Varying a helical minibinder against a bacterial IraD/Gp25-like protein

The starting design was a 63-residue minibinder that laid two helices against a bacterial IraD/Gp25-like domain-containing protein. Every structure and outcome here was computed, and none was measured.

Target sequence: MSTDKLGRGLRFPPVTREGFGWVEGAAAVEQSIRAILLTEPGERIARPSFGVGLRRFLFAPNSLELRTQIRAAVTEALERDEARIRLEAVTVNTDPREATVLRIALRYEILGEPGAHNLVFPFYLNGGA

Starting binder: SERERMLKHPKEWLEHLNNRIKSFQKQLKESSDGKRRADLKLYIQKHKEAAEVAKRMIKALEY

Co-folded model of the target and the binder:
């Protein structure tokens, strides 16, 4: 049972059926965005190009060039892999409390729904250690 | 008017989606790698699906 208007085909829980917890509307889009950010190309067998591939940036010096490269990679992947959003801004800034953490901030609109959405995703240059 | 403003958003998004579809189609014509071609076809499919949603929104608002 689902009332998903924005993309019933965007996501299906990877775990086998356990209940009827469907992701609806804007939440489904956000979950898709998070999946794109967390995925390396090749990890999804059915979708070999899917994902940003952020691991290639691990252990690099935190420079303006690096942050620019990450912003471009995120922008390209999101525009490619999530067609239901209009991406208004992608910024990549150093976390003010931790120099080895980058904050990837997104502002976007969802097709057919008024209003802007914001999401901040942390990227740990040291791999989370 | 509010109706006119509501129509502007879907029409602009539809134009954007169509432009991206054209770009993917051009890349497909230029690509000979089977994996890359398969991914481009998938991207075209997904953008076309989103474009159909935008078209339905426009039609519903024009009644």
């Amino acid at each position: 049972m689902s009332t998903d208007k924005l993309g019933r085909g965007l996501r299906f829980p990877p775990v086998t059926r356990e209940g009827f917890g469907w992701v609806e509307g804007a939440a489904a889009v956000e979950q898709s965005i998070r999946a794109i950010l967390l995925t390396e190309p090749g990890e999804r067998i059915a979708r070999p190009s899917f994902g940003v591939g952020l691991r290639r940036f691990l252990f690099a010096p935190n420079s303006l060039e690096l942050r620019t490269q990450i912003r471009a990679a995120v922008t390209e992947a999101l525009e490619r892999d999530e067609a239901r959003i209009r991406l208004e801004a992608v910024t990549v800034n150093t976390d003010p409390r931790e120099a080895t953490v980058l904050r990837i901030a997104l502002r976007y609109e969802i097709l057919g729904e008024p209003g802007a959405h914001n999401l901040v995703f942390p990227f740990y240059l040291n791999g989370g250690a | 008017s509010e109706r006119e403003r509501m129509l502007k958003h879907p029409k602009e998004w539809l134009e954007h989606l169509n432009n991206r579809i054209k770009s993917f189609q051009k890349q497909l014509k230029e690509s000979s790698d089977g994996k890359r071609r398969a991914d481009l076809k998938l991207y075209i499919q997904k953008h076309k699906e989103a474009a159909e949603v935008a078209k339905r929104m426009i039609k519903a608002l024009e009644y």

On the binder's first helix, W13 rested against target R86 and E109 to L111, H9 hydrogen-bonded to target E109, and R20 lay against target E79. On the second helix, D39, L42 and Y43 met the target's R47 to S49 loop, while Y43, H47 and A50 covered its E79 to A83 stretch. Binder V53, A54 and M57 sat by target L111 and G112.

Trial 1 combined the binder substitutions D39N and A50M and came out behind the start in the prediction. D39 had touched target P48 and hydrogen-bonded to S49, while A50 had sat against target A83. The variant could not be placed reliably, so either the lost charge or the added bulk might have been responsible. The start remained the reference, the best design so far and the basis for the next trial.

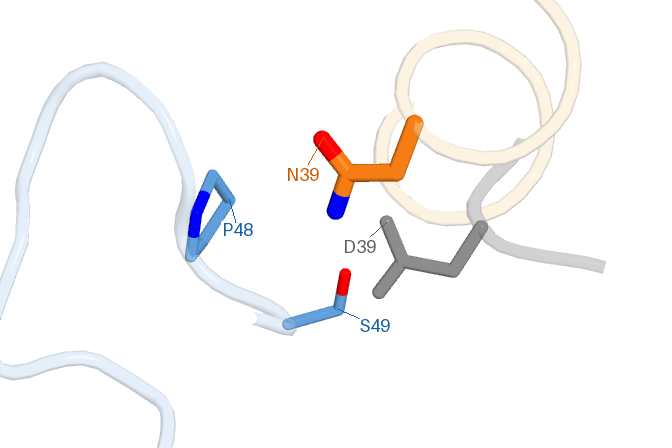
D39N beside target P48 and S49, with the old side chain gray, the new one orange and target residues blue. In every panel, a dashed line is a polar contact in that particular model; a bond that most other predictions lack is treated as absent in the text.

Trial 2, W13R with Y43R, was predicted to bind worse. Y43 had contacted target S49 and hydrogen-bonded to R80 and D81. No dependable arrangement emerged, perhaps because both aromatic rings had given way to positive charges near target arginines.

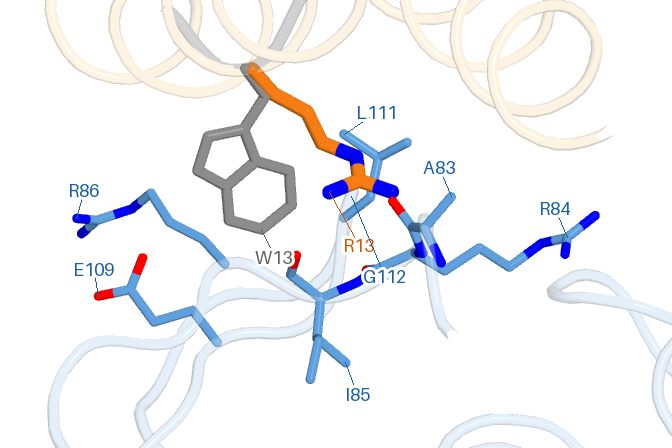
W13R laid onto the reference pose, with target A83 to R86, E109, L111 and G112.

In trial 3, D39V alone was computed to be unfavorable. Valine's side chain cannot hydrogen-bond to target S49 as aspartate's can, a plausible cost, though the variant's position was uncertain.

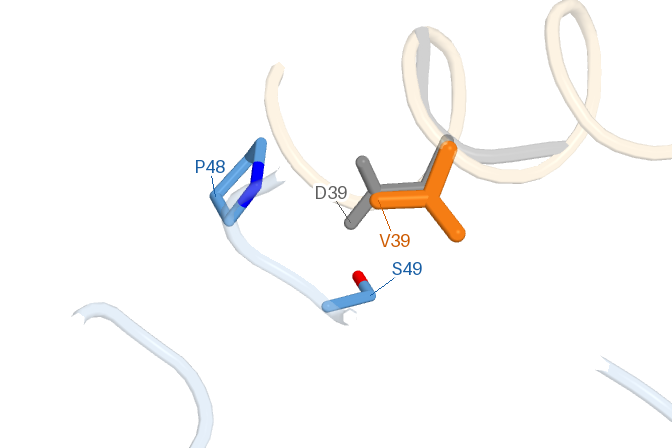
D39V laid onto the reference pose, beside target P48 and S49.

Y43K, in trial 4, fell behind in the prediction and left the binder without a well-defined position. Lysine might have paired with target D81, but it lacks the flat ring that had lain against R80.

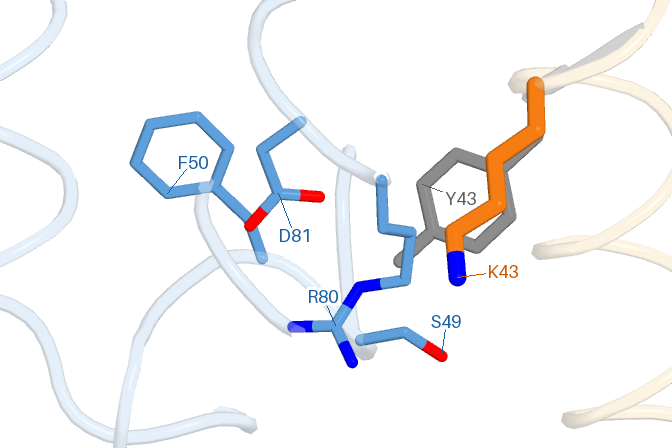
Y43K laid onto the reference pose, with target S49, F50, R80 and D81.

Trial 5 paired W13E with A50I, and predicted binding worsened. The new contacts were uncertain, but the pair put an acid where tryptophan had touched target E109 and a branched side chain where alanine had met target A83. Either could have hurt.

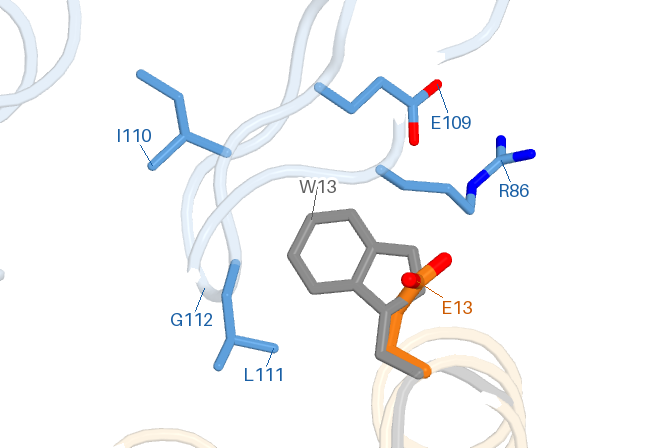
W13E laid onto the reference pose, with target R86 and E109 to G112.

Trial 6 tried D39P, which was computed to be unfavorable and gave no trustworthy placement. Proline can strain a helix, but asparagine and valine had also appeared in losing variants, suggesting that aspartate itself suited the loop around target S49.

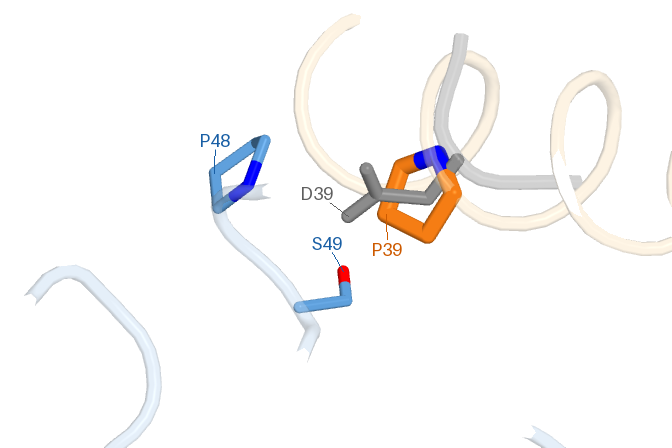
D39P laid onto the reference pose, beside target P48 and S49.

Trial 7 brought in W13F and R20K and came out far ahead in the prediction. The binder shifted, and F13 lay against target R84, I85, R86, I110 and L111. K20 kept the contact with target E79 and added a hydrogen bond to its backbone. Binder H9 gained bonds to the backbone of target I110 and G112 and touched P114, while binder Y43 lost its packing on S49 and its bond to D81. The smaller ring may have let the helix settle better, although neither substitution was tested alone. This variant became the reference.

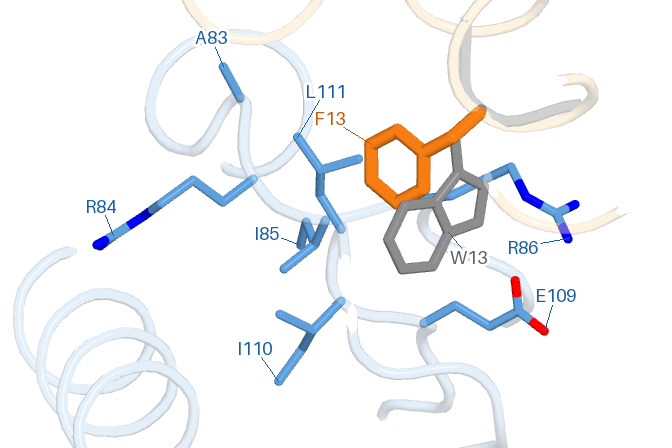
W13F with the old binder laid onto the new pose, among target A83 to R86 and E109 to L111.

In trial 8, H16D was predicted to bind far worse. Histidine had rested against target R86, and without it the binder could not be placed with confidence. An acid near arginine sounds attractive, but the short aspartate probably could not replace the ring's packing surface.

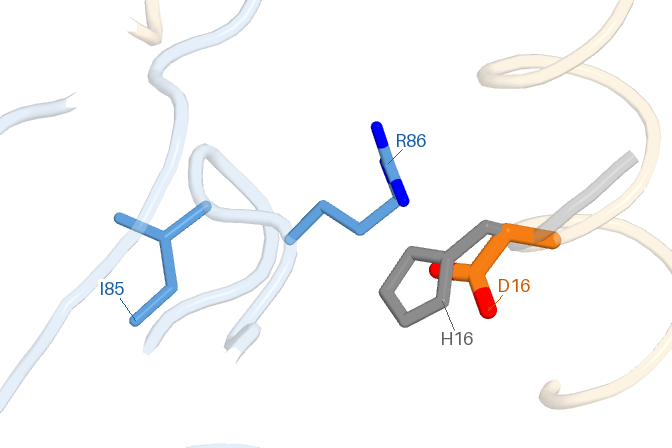
H16D laid onto the reference pose, beside target I85 and R86.

Trial 9, M6K with Y63Q, was computed to be strongly favorable, and both substitutions were carried forward. Neither position held a steady contact with the target before or after, and binder Y43 lost a hydrogen bond to target S49. The contacts do not explain the gain.

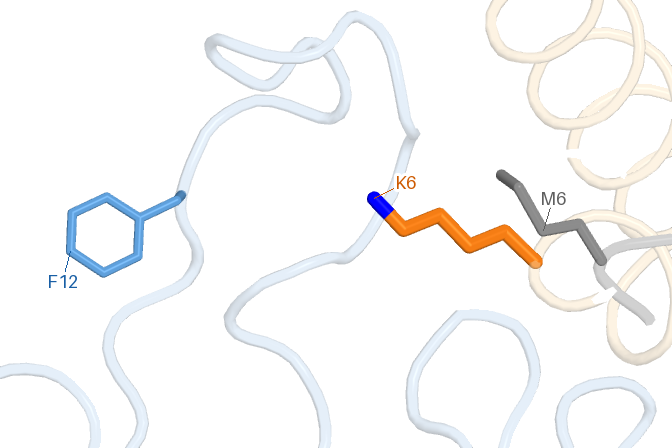
M6K, shown with target F12.

L17I and L42A together put trial 10 far behind in the prediction. Binder residue 17 only grazed target A83 in either form, whereas alanine at 42 gave up leucine's contact with target R47. Binder H47 also lost its packing against target R80. These losses may have outweighed new polar contacts with target E79 and E109.

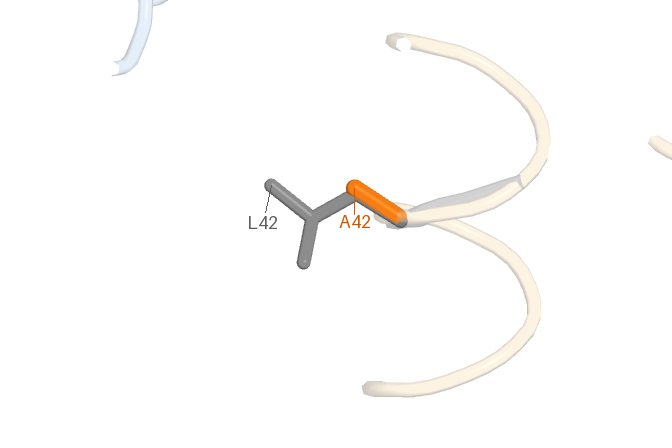
L42A with the old binder laid onto the new pose and no target residue near enough to draw.

Trial 11 combined L17I with K20H and was predicted to bind far worse. H20 still touched target E79 but lacked lysine's hydrogen bond to its backbone. I17 again only brushed target A83, yet isoleucine suits helices less well than leucine, so it could have contributed in both trials.

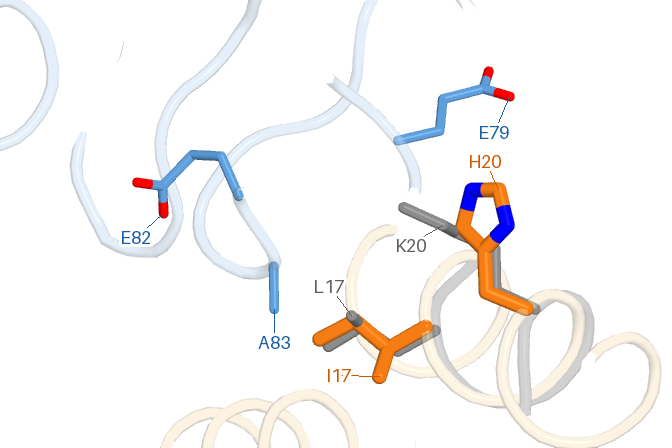
K20H and L17I, with target E79, E82 and A83.

Trial 12, Q45R, left the prediction essentially unchanged and was not kept. Neither side chain made steady contact with the target, and a new contact between binder K35 and target P48 brought no evident benefit.

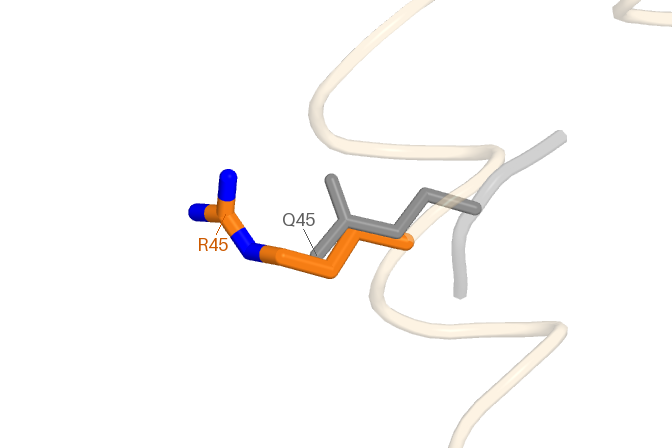
Q45R, with no target residue near enough to draw.

In trial 13, F13A with A50K was computed to be strongly unfavorable. No reliable complex emerged. Alanine removed the ring lying between target R86 and L111, and lysine put a long, charged chain where a methyl group had met target A83. Either could have unseated the binder.

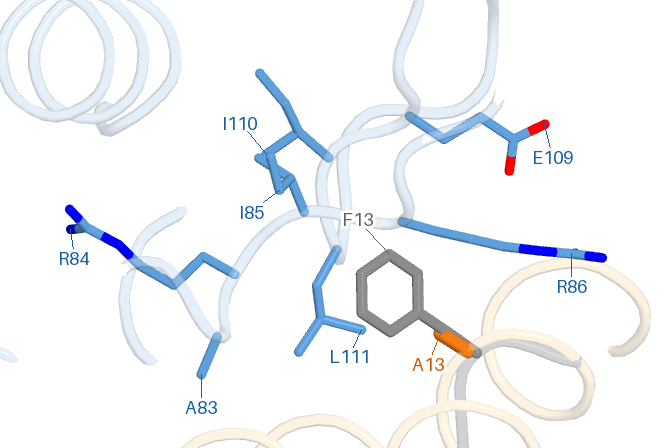
F13A laid onto the reference pose, with target A83 to R86 and E109 to L111.

P10N came out ahead in the prediction in trial 14 and joined the reference. Proline had made no lasting target contact, whereas asparagine hydrogen-bonded to the backbone of target G112, a bond that binder H9 gave up. Binder K6 now touched target W22 and P114, and H9 lay against E109. Removing a proline may also have relaxed the first helix.

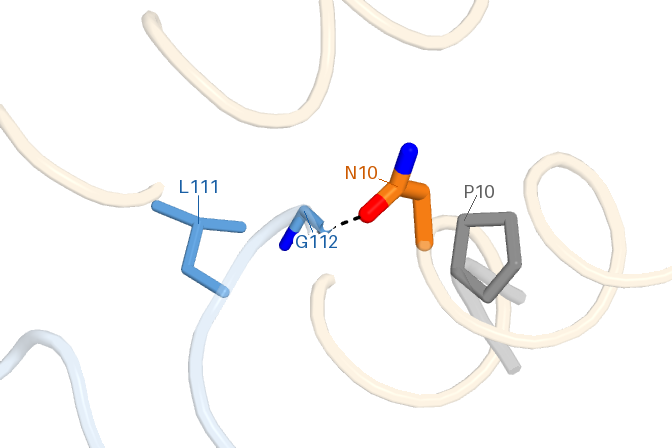
P10N beside target L111 and G112.

Trial 15, H9K with K46R, was predicted to bind far worse. H9 had fitted against target E109 and G112 to P114 and bonded to the backbone of I110, while K9 made only a salt bridge with E109. K46 had skimmed target A83, but R46 sat near the like charge of target R47. The binder shifted and lost its K6 and N10 contacts. Both poorer loop contact and repulsion were plausible causes.

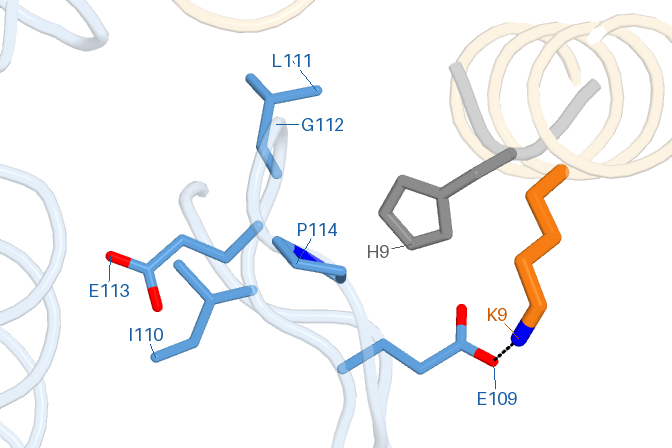
H9K beside target E109 to P114.

With N10W, trial 16 landed far behind in the prediction. Tryptophan lay against target L111 and G112 but lost asparagine's backbone hydrogen bond. The binder moved, K6 left target W22 and P114, and H9 lost its bond to target I110. The large ring seemingly displaced this end of the helix.

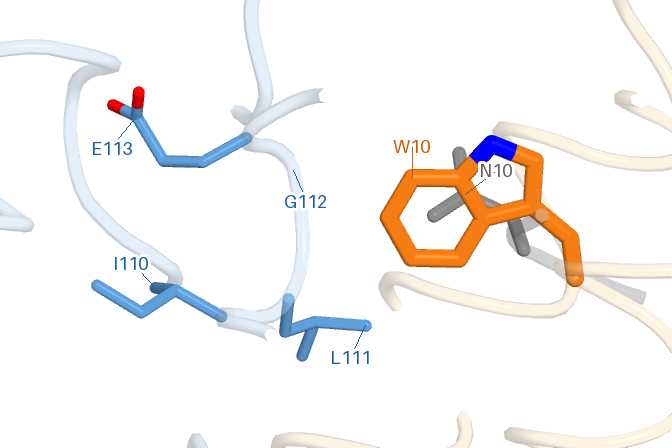
N10W beside target I110 to E113.

Trial 17 joined F13V to K20L and was computed to be unfavorable. Valine reached only target L111, and leucine touched target E79 without bonding to its backbone. Binder E12 gained a salt bridge with target R86, but binder E2 and E12 also came near the like charges of target E113 and E109. Hydrophobic character alone was apparently not enough for this pair of positions.

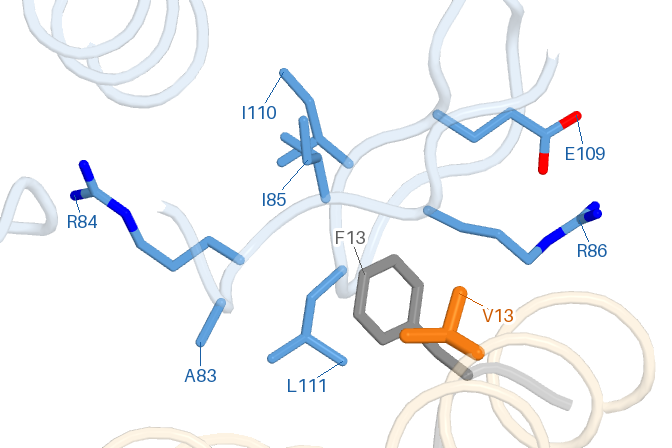
F13V among target A83 to R86 and E109 to L111.

The best design overall came from trial 14. It carried M6K, P10N, W13F, R20K and Y63Q, and was predicted to bind far better than the start, with a confidently modelled interface.

Final binder: SERERKLKHNKEFLEHLNNKIKSFQKQLKESSDGKRRADLKLYIQKHKEAAEVAKRMIKALEQ

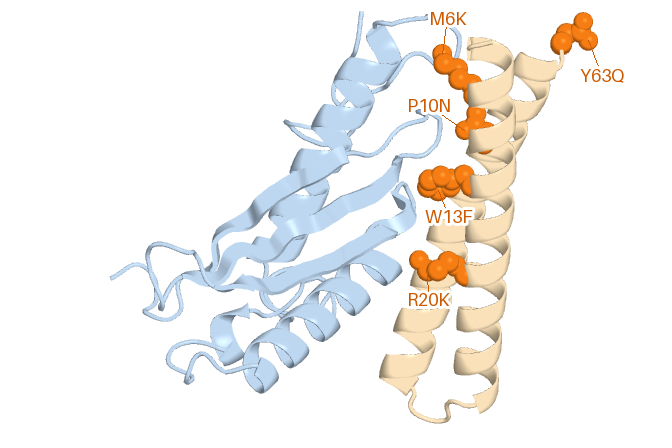
The final complex, with the target pale blue, the binder pale orange and side chains that differ from the start as orange spheres.

Against this target, the predictions favor phenylalanine at binder position 13, lying across target R84 to R86, I110 and L111. Around it they favor side chains that hydrogen-bond to the target's backbone: H9 to I110, N10 to G112 and K20 to E79. They also favor keeping binder H16 against target R86, Y43 against R80 and D39 bonded to S49. Binder K6 by target W22 and P114, L42 by R47 and a small A50 by A83 complete the pattern, though these, like positions 9, 13 and 20, were changed only in pairs. The predictions argue against replacing the interface rings with small or charged side chains, putting a bulky ring at position 10, or adding positive charge beside the target's arginines.